User: The target is TsaE, a tRNA threonylcarbamoyladenosine biosynthesis protein: MKEFILAKNEIKTMLQIMPKEGVVLLQGDLASGKTSLVQAWVKFLGLDARVDSPTFSTMQKYENHDICIYHYDIYQEGLEGLLANGLFENFFEKGLHLVEWGGENLKKTLMKFGISTIQIKISIKDDKRKYEIYE

The starting nanobody is: QVQLVESGGALVQPGGSLRLSCAASGFTLSTGALRWYRQAPGKEREWVAYIFFQLDFISYEDSVKGRFTISRDDARNTVYLQMNSLKPEDTAVYYCAKSELRPGQPLKESWGQGTQVTVSS

Backbone model:
């Protein structure tokens, strides 16, 4: 487990060591900064895209010739929503998968298919945010 | 090479029943996902039913819920679509499509050639 306590303008310190592919589960309370982290990550990888939480559509894709980012918000329906929308298959695609509200049920299910995950827990720490990274 | 063969399409009267089969060769069905689609002449293809094999998750398009049932027979490497209370609107060519899912590889979908279902009085 690694830990960062960062201001908004320091987020690149963490992103530099993060993988460019794979599944990342983002946890934290509402307004903890999950969507803001996705915005920063998309920009860090060189994509010029508007990033909003896909709360109702469940998934949004951001891509260019070199990079593909899948952005999920599973707050409302969780794993069952991913399956019902036919989106669970996307986790098999090459790319960076950023899952807001991704929890233990999704982690266990992906492990059944040999897909490992990284978990980031985000919390507010005074005027900064704490990021706890678990493999 | 993966092959899918649909069968069981026929002419039936409204209110009748049919069972479609989707038999696979060259691979085992027990992984990935399979979808039933249908396409009426001059219309866009629409999905009908979905199964994710390892999770035994099944879902249906709203207009067929309660009338159609997807099932599997792993020993025969076959998926079935039981169609009850058939309506003229169900008239279409029915296709099965199989998604092969391997982490980090492109999604690959294999299609059958289709089987004709005609519901007519």
């Amino acid at each position: 487990m690694k830990e960062f306590i960062l201001a908004k303008n320091e987020i690149k310190t963490m992103l530099q060591i993060m993988p460019k592919e794979g599944v990342v589960l983002l946890q934290g309370d509402l307004a903890s900064g999950k969507t803001s982290l996705v915005q920063a990550w998309v920009k860090f990888l060189g994509l010029d895209a508007r990033v909003d939480s896909p709360t109702f559509s469940t998934m949004q894709k951001y891509e260019n010739h070199d990079i593909c980012i899948y952005h999920y918000d599973i707050y409302q329906e969780g794993l069952e929503g991913l399956l019902a929308n036919g989106l669970f298959e996307n986790f098999f695609e090459k790319g960076l998968h950023l899952v807001e509200w991704g929890g233990e049920n999704l982690k266990k299910t992906l492990m059944k298919f040999g897909i490992s995950t990284i978990q980031i827990k985000i919390s507010i720490k005074d005027d900064k945010r704490k990021y706890e990274i678990y493999e | 090479q993966v092959q899918l063969v649909e069968s069981g399409g026929a002419l039936v009267q409204p209110g009748g029943s049919l069972r479609l089969s989707c038999a696979a060769s060259g691979f085992t069905l027990s992984t990935g996902a399979l979808r039933w689609y249908r396409q009426a002449p001059g219309k866009e293809r629409e999905w009908v039913a979905y199964i994710f094999f390892q999770l035994d998750f099944i879902s249906y398009e709203d207009s067929v819920k309660g009338r159609f049932t997807i099932s599997r027979d792993d020993a025969r490497n076959t998926v079935y679509l039981q169609m009850n209370s058939l309506k003229p609107e169900d008239t279409a060519v029915y296709y099965c499509a199989k998604s092969e899912l391997r982490p980090g590889q492109p999604l690959k979908e294999s299609w059958g050639q289709g089987t004709q279902v005609t519901v007519s009085s």

Where do they meet?

Expert: At a largely helical site. The nanobody's CDR2 covers a hydrophobic patch around target Leu83, Phe88 and Phe113, CDR3 lies against target Phe92, and all three CDRs reach target Glu89. The structures and binding effects are all computed, not measured. Numbering is sequential along each chain, without an antibody scheme.

User: Take the best design so far as the baseline. Does lysine in place of Arg35 weaken the interaction?

Expert: Yes, the predicted interaction is far weaker. Arg35, in CDR1, forms a salt bridge with target Glu89, and the mutant has no reliable pose. Lysine keeps the charge, so arginine's reach or forked tip probably matters.

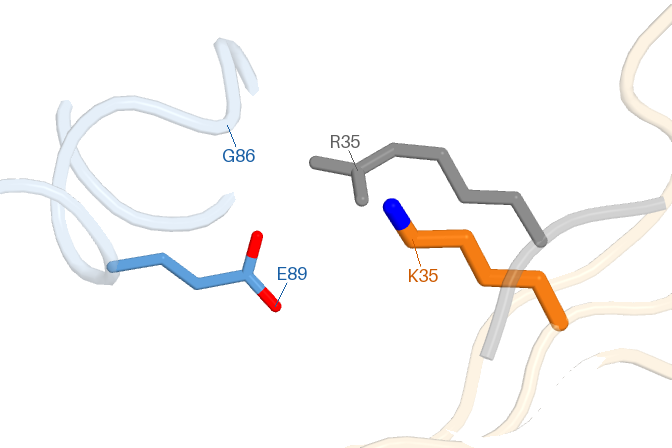
Lysine (orange) replaces Arg35 (gray) near target Gly86 and Glu89 (blue). Dashes in these pictures mark polar contacts in a single prediction; a bond that most other predictions lack is treated as absent in the text.

User: Tell me if isoleucine in place of Phe57, with glutamine in place of Leu101, compromises binding.

Expert: Yes, predicted binding is severely compromised. Phe57 rests on target Glu80, Leu83 and Ala84, and Leu101 on target Glu89 and Phe92. The mutant cannot be placed confidently. Both swaps reduce hydrophobic surface, and either could be responsible.

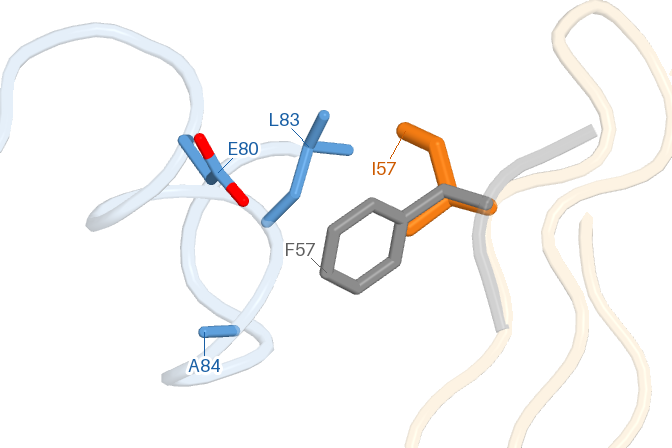
Isoleucine replaces Phe57, overlaid on the baseline pose, near target Glu80, Leu83 and Ala84.

User: Classify prolines in place of Phe57 and Arg102: enhancing, neutral or detrimental?

Expert: Strongly detrimental to predicted affinity, with no convincing pose. Arg102 only grazes target Phe92, so losing the Phe57 ring or constraining the backbone seems likelier to matter, though neither swap is isolated.

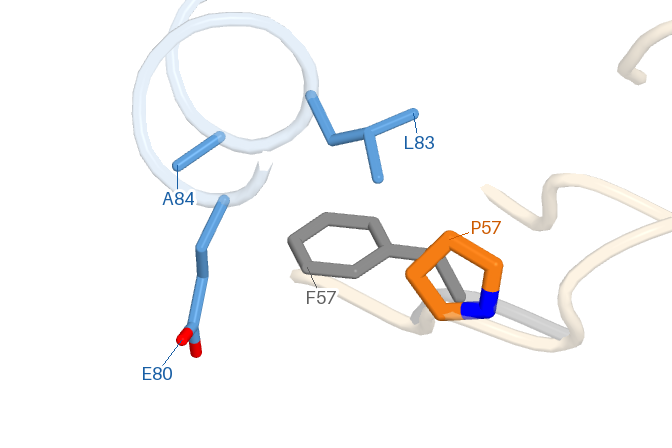
Proline replaces Phe57, overlaid on the baseline pose, near target Glu80, Leu83 and Ala84.

User: Does tryptophan in place of Tyr50, with aspartate in place of Arg102, leave binding intact?

Expert: No, it greatly impairs modelled binding, and the pose becomes uncertain. Tyr50, in CDR2, hydrogen-bonds to target Glu89. Tryptophan lacks that hydroxyl, while aspartate brings negative charge toward an acidic site; either may hurt.

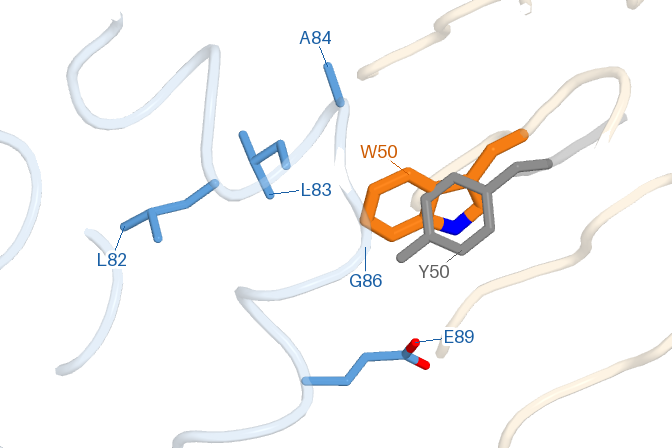
Tryptophan replaces Tyr50 near target Leu83, Ala84 and Glu89.

User: Any binding penalty from alanine in place of Pro103 and leucine in place of Gly104?

Expert: Yes, a large predicted penalty. Pro103 touches target Phe92, and Gly104 hydrogen-bonds to it, backbone to backbone. No dependable pose emerges, perhaps because the pair reshapes CDR3.

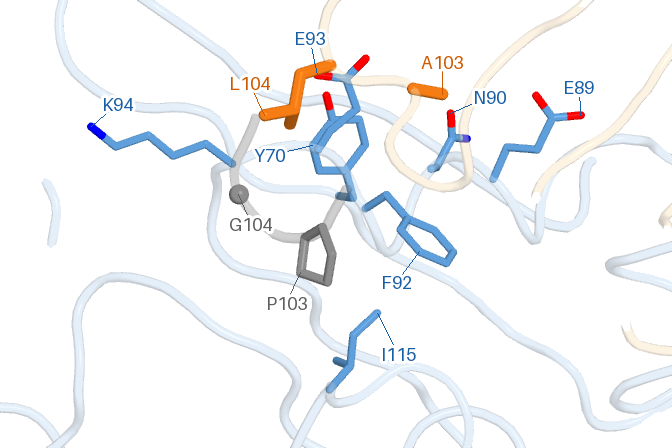
Alanine and leucine replace Pro103 and Gly104, overlaid on the baseline pose, near target Phe92 and Glu93.

User: With isoleucine in place of Pro103, how does the mutant compare with the baseline?

Expert: It is predicted to bind better and becomes the baseline. Isoleucine keeps the contact with target Phe92 and also reaches target Gly114 and Ile115. Its branched side chain plausibly covers nonpolar surface that proline leaves open.

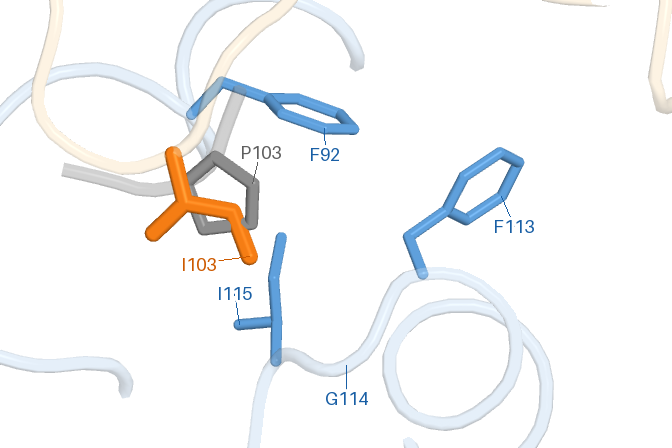
Isoleucine replaces Pro103 near target Phe92, Gly114 and Ile115.

User: Does lysine in place of Tyr50 weaken the interaction?

Expert: Yes, sharply, in the prediction. Rather than pairing with target Glu89, lysine hydrogen-bonds to the backbone of target Leu83 and Ala84 and leans on the latter. That apparently cannot replace tyrosine's ring and hydrogen bond.

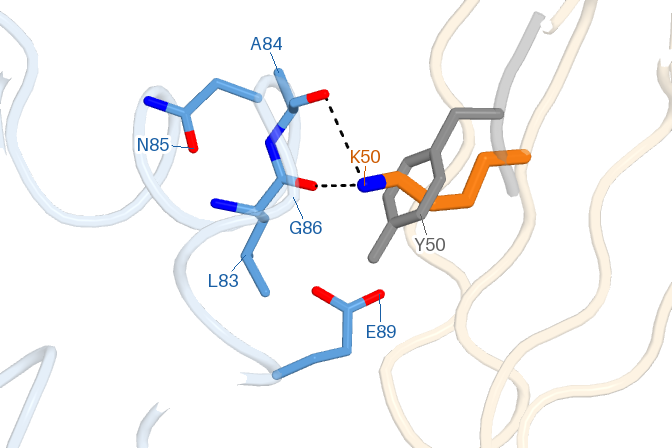
Lysine replaces Tyr50 near target Leu83, Ala84 and Glu89.

User: Tell me if threonine in place of Ser99, with alanine in place of Gln105, compromises binding.

Expert: It doesn't; predicted binding strengthens, and both CDR3 swaps join the baseline. Ser99, hydrogen-bonded to target Glu89 in the starting design, only brushes it once Ile103 is present, whereas threonine packs against it. Residue 105 skims target Phe92 and Glu93 either way. Threonine's extra methyl may help, but neither swap is tested alone.

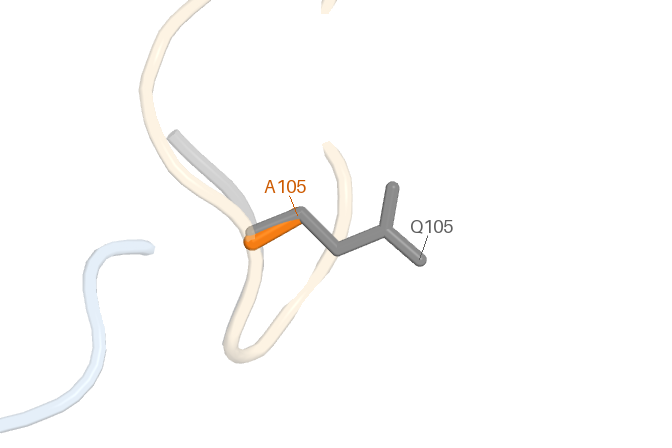
Alanine replaces Gln105, with no target residue close enough to show.

User: Is phenylalanine in place of Leu55 enhancing, neutral or detrimental?

Expert: Highly detrimental to computed affinity. Leu55, in CDR2, nestles among target Leu83, Phe88, Thr109 and Phe113. Phenylalanine instead meets target Phe92 and Phe113, suggesting that the ring fits leucine's niche poorly.

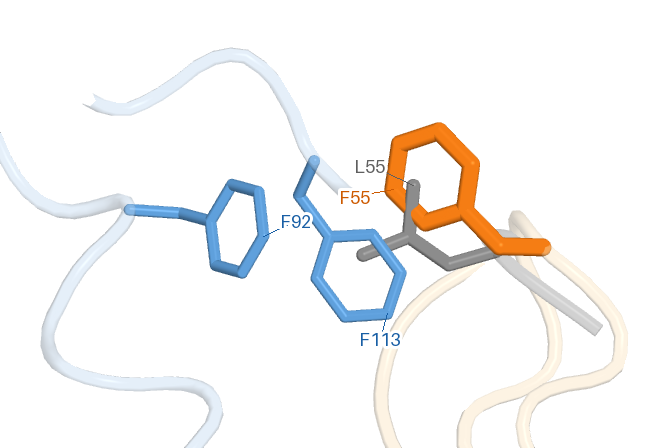
Phenylalanine replaces Leu55 near target Phe92 and Phe113, with the old binder overlaid on the new pose.

User: Does tryptophan in place of Phe52 leave binding intact?

Expert: No, predicted binding is badly impaired. Phe52, in CDR2, sits against target Leu83, Phe88, Glu89 and Phe113. The mutant finds no reliable placement, possibly because the larger ring crowds them.

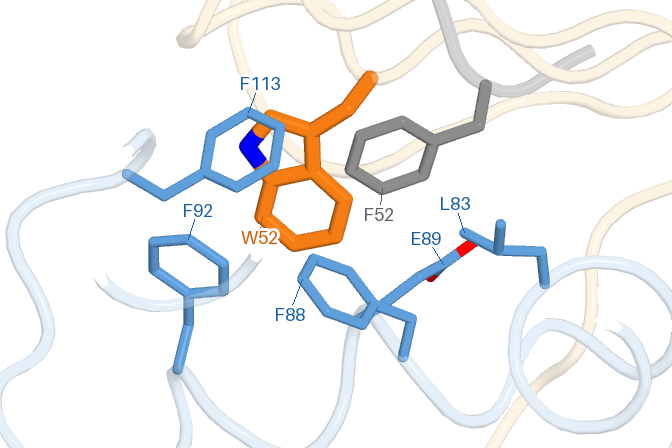
Tryptophan replaces Phe52 near target Leu83, Phe88, Glu89 and Phe113.

User: Any penalty from tyrosine in place of Thr99?

Expert: Yes, a heavy one is predicted. Tyrosine hardly meets target Glu89, where threonine fits closely, and binder Leu55 loses target Phe88. The bulk may shift the interface.

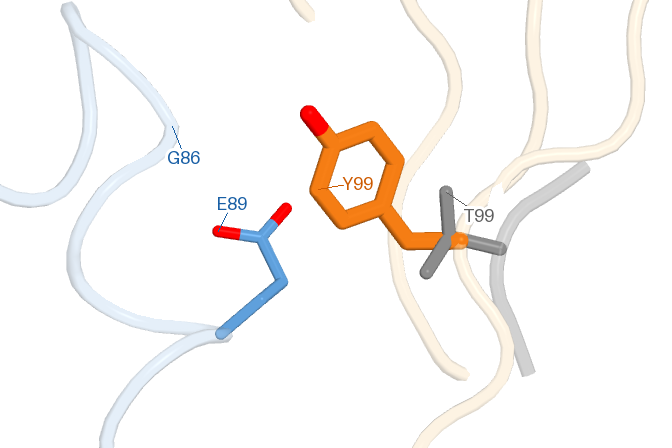
Tyrosine replaces Thr99 near target Gly86 and Glu89.

User: With leucine in place of Tyr50, how does binding compare?

Expert: It is predicted to be worse than the baseline. Leucine cannot hydrogen-bond to target Glu89 and only grazes target Leu83 and Ala84. Binder Phe52, Leu55 and Thr99 also lose their respective contacts with target Phe113, Phe88 and Glu89.

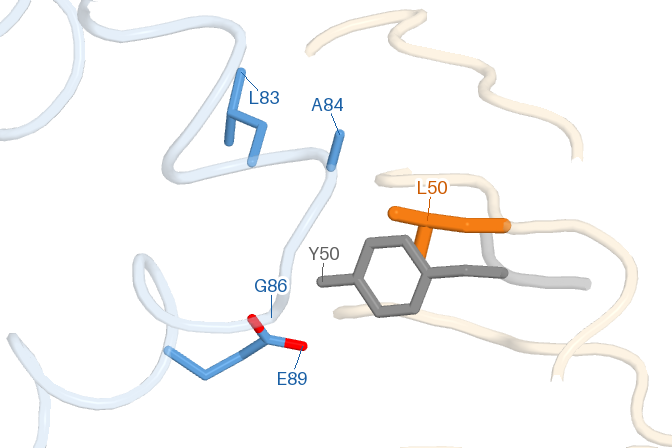
Leucine replaces Tyr50 near target Leu83, Ala84 and Glu89.

User: Does glutamate in place of Gly104 weaken the interaction?

Expert: Yes, the modelled interaction weakens greatly. Glutamate keeps the backbone bond to target Phe92 and touches target Lys94, but approaches target Glu21, which probably repels it. Binder Thr99 also loses its packing against target Glu89, and binder Leu107 its backbone hydrogen bond to target Glu93.

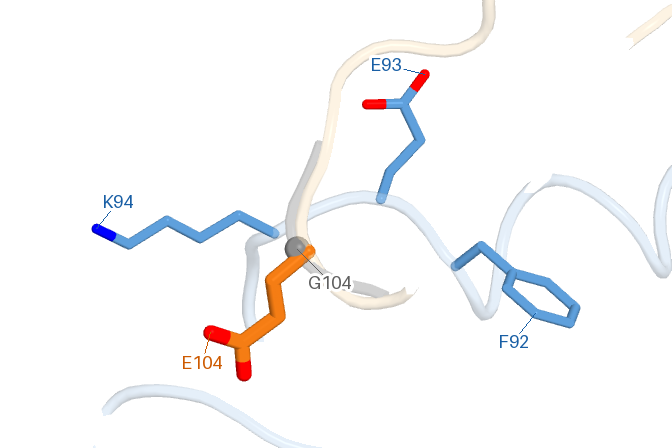
Glutamate replaces Gly104 near target Phe92, Glu93 and Lys94.

User: Tell me if serine in place of Leu55 compromises binding.

Expert: Yes, predicted binding falls steeply, leaving no trustworthy pose. Serine is presumably too small and polar for leucine's niche between target Leu83 and Phe113.

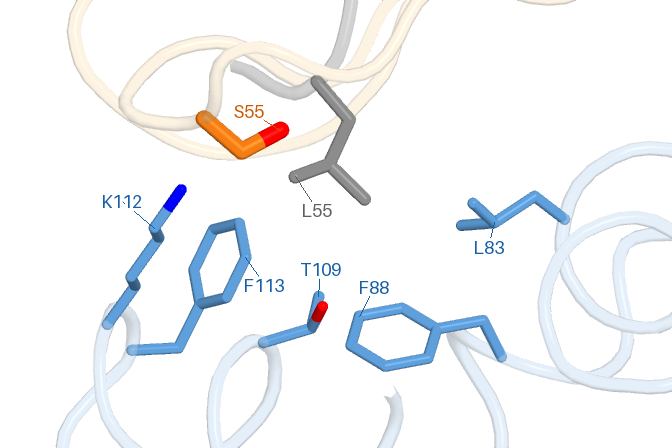
Serine replaces Leu55 near target Leu83, Phe88, Thr109 and Phe113.

User: Classify tyrosine in place of Ala33 together with tryptophan in place of Leu55.

Expert: Very detrimental to expected affinity, with the pose unresolved. Ala33, in CDR1, lightly touches target Glu89, while Leu55 is already closely surrounded. Either large ring could cause crowding.

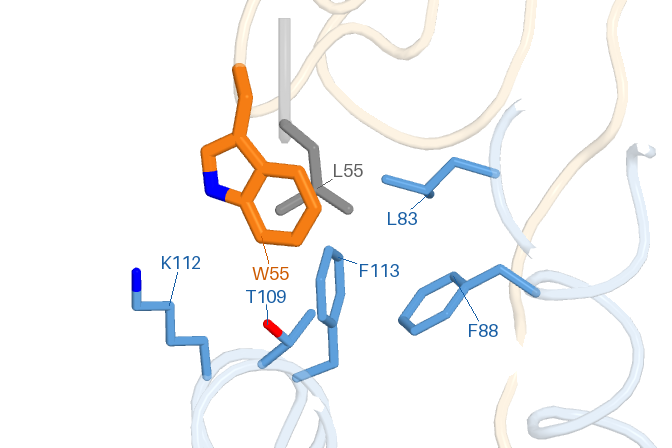
Tryptophan replaces Leu55 near target Leu83, Phe88, Thr109 and Phe113.

User: Does valine in place of Tyr50 leave binding intact?

Expert: No, it impairs predicted binding. Valine loses the hydrogen bond to target Glu89 and merely skims target Leu83 and Ala84. Binder Arg35 gains a hydrogen bond to target Leu83's backbone, and binder Trp47 meets target Ala84, but binder Phe52, Leu55 and Phe57 all lose some packing.

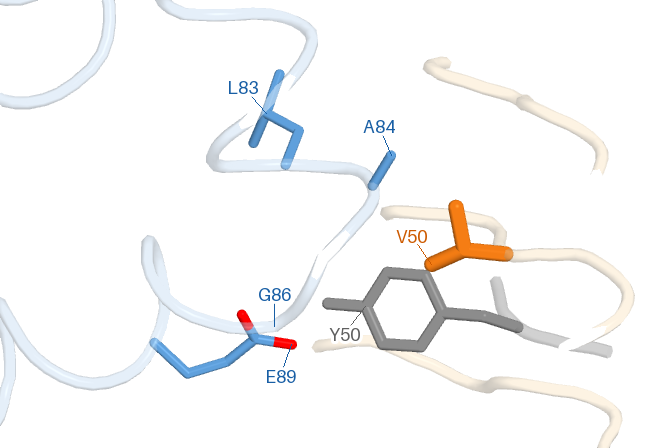
Valine replaces Tyr50 near target Leu83, Ala84 and Glu89.

User: Any penalty from glutamate in place of Gln54?

Expert: Essentially none is predicted, and no bonus either, so the baseline stays. These similarly shaped side chains both lie against target Phe113, so shape may matter more than charge here. Binder Thr99 loses its packing against target Glu89 without evident cost.

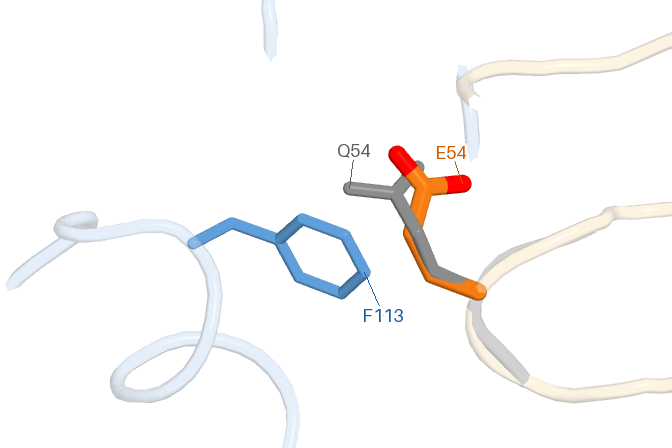
Glutamate replaces Gln54 near target Phe113.

User: With methionine in place of Phe52 and tyrosine in place of Thr99, how does the mutant compare?

Expert: It is predicted to bind far worse, with no credible pose. Methionine removes a ring from beside target Phe88 and Phe113, but Tyr99 is very damaging alone, so methionine's share is unknown.

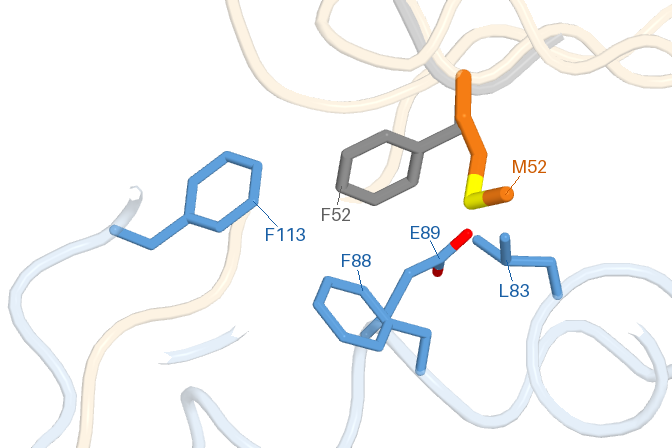
Methionine replaces Phe52, overlaid on the baseline pose, near target Leu83, Phe88, Glu89 and Phe113.

User: Which design comes out best?

Expert: The one carrying Thr99, Ile103 and Ala105, predicted to bind far better than the start, with a confidently modelled interface: QVQLVESGGALVQPGGSLRLSCAASGFTLSTGALRWYRQAPGKEREWVAYIFFQLDFISYEDSVKGRFTISRDDARNTVYLQMNSLKPEDTAVYYCAKTELRIGAPLKESWGQGTQVTVSS

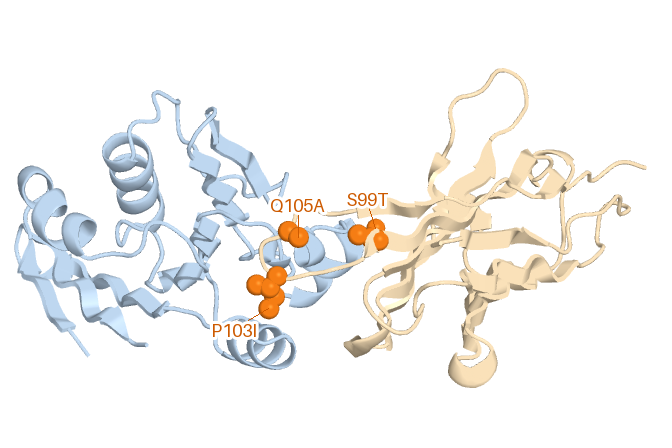
The final complex shows TsaE in pale blue, the nanobody in pale orange and the changed side chains as orange spheres.

User: What does this target want from a binder?

Expert: The predictions favor surrounding target Glu89 with a salt bridge from Arg35, a hydrogen bond from Tyr50 and a compact side chain such as Thr99. For the hydrophobic patch, they favor phenylalanines at binder positions 52 and 57 and leucine at 55. Around target Phe92, they favor aliphatic Leu101 and Ile103 plus Gly104's backbone hydrogen bond, with Leu107 engaging target Glu93.

They disfavor lysine at binder position 35, lysine or aliphatic residues at 50, larger rings at 52 or 99, an aromatic or small polar residue at 55, and glutamate at 104, although position 54 tolerates that charge.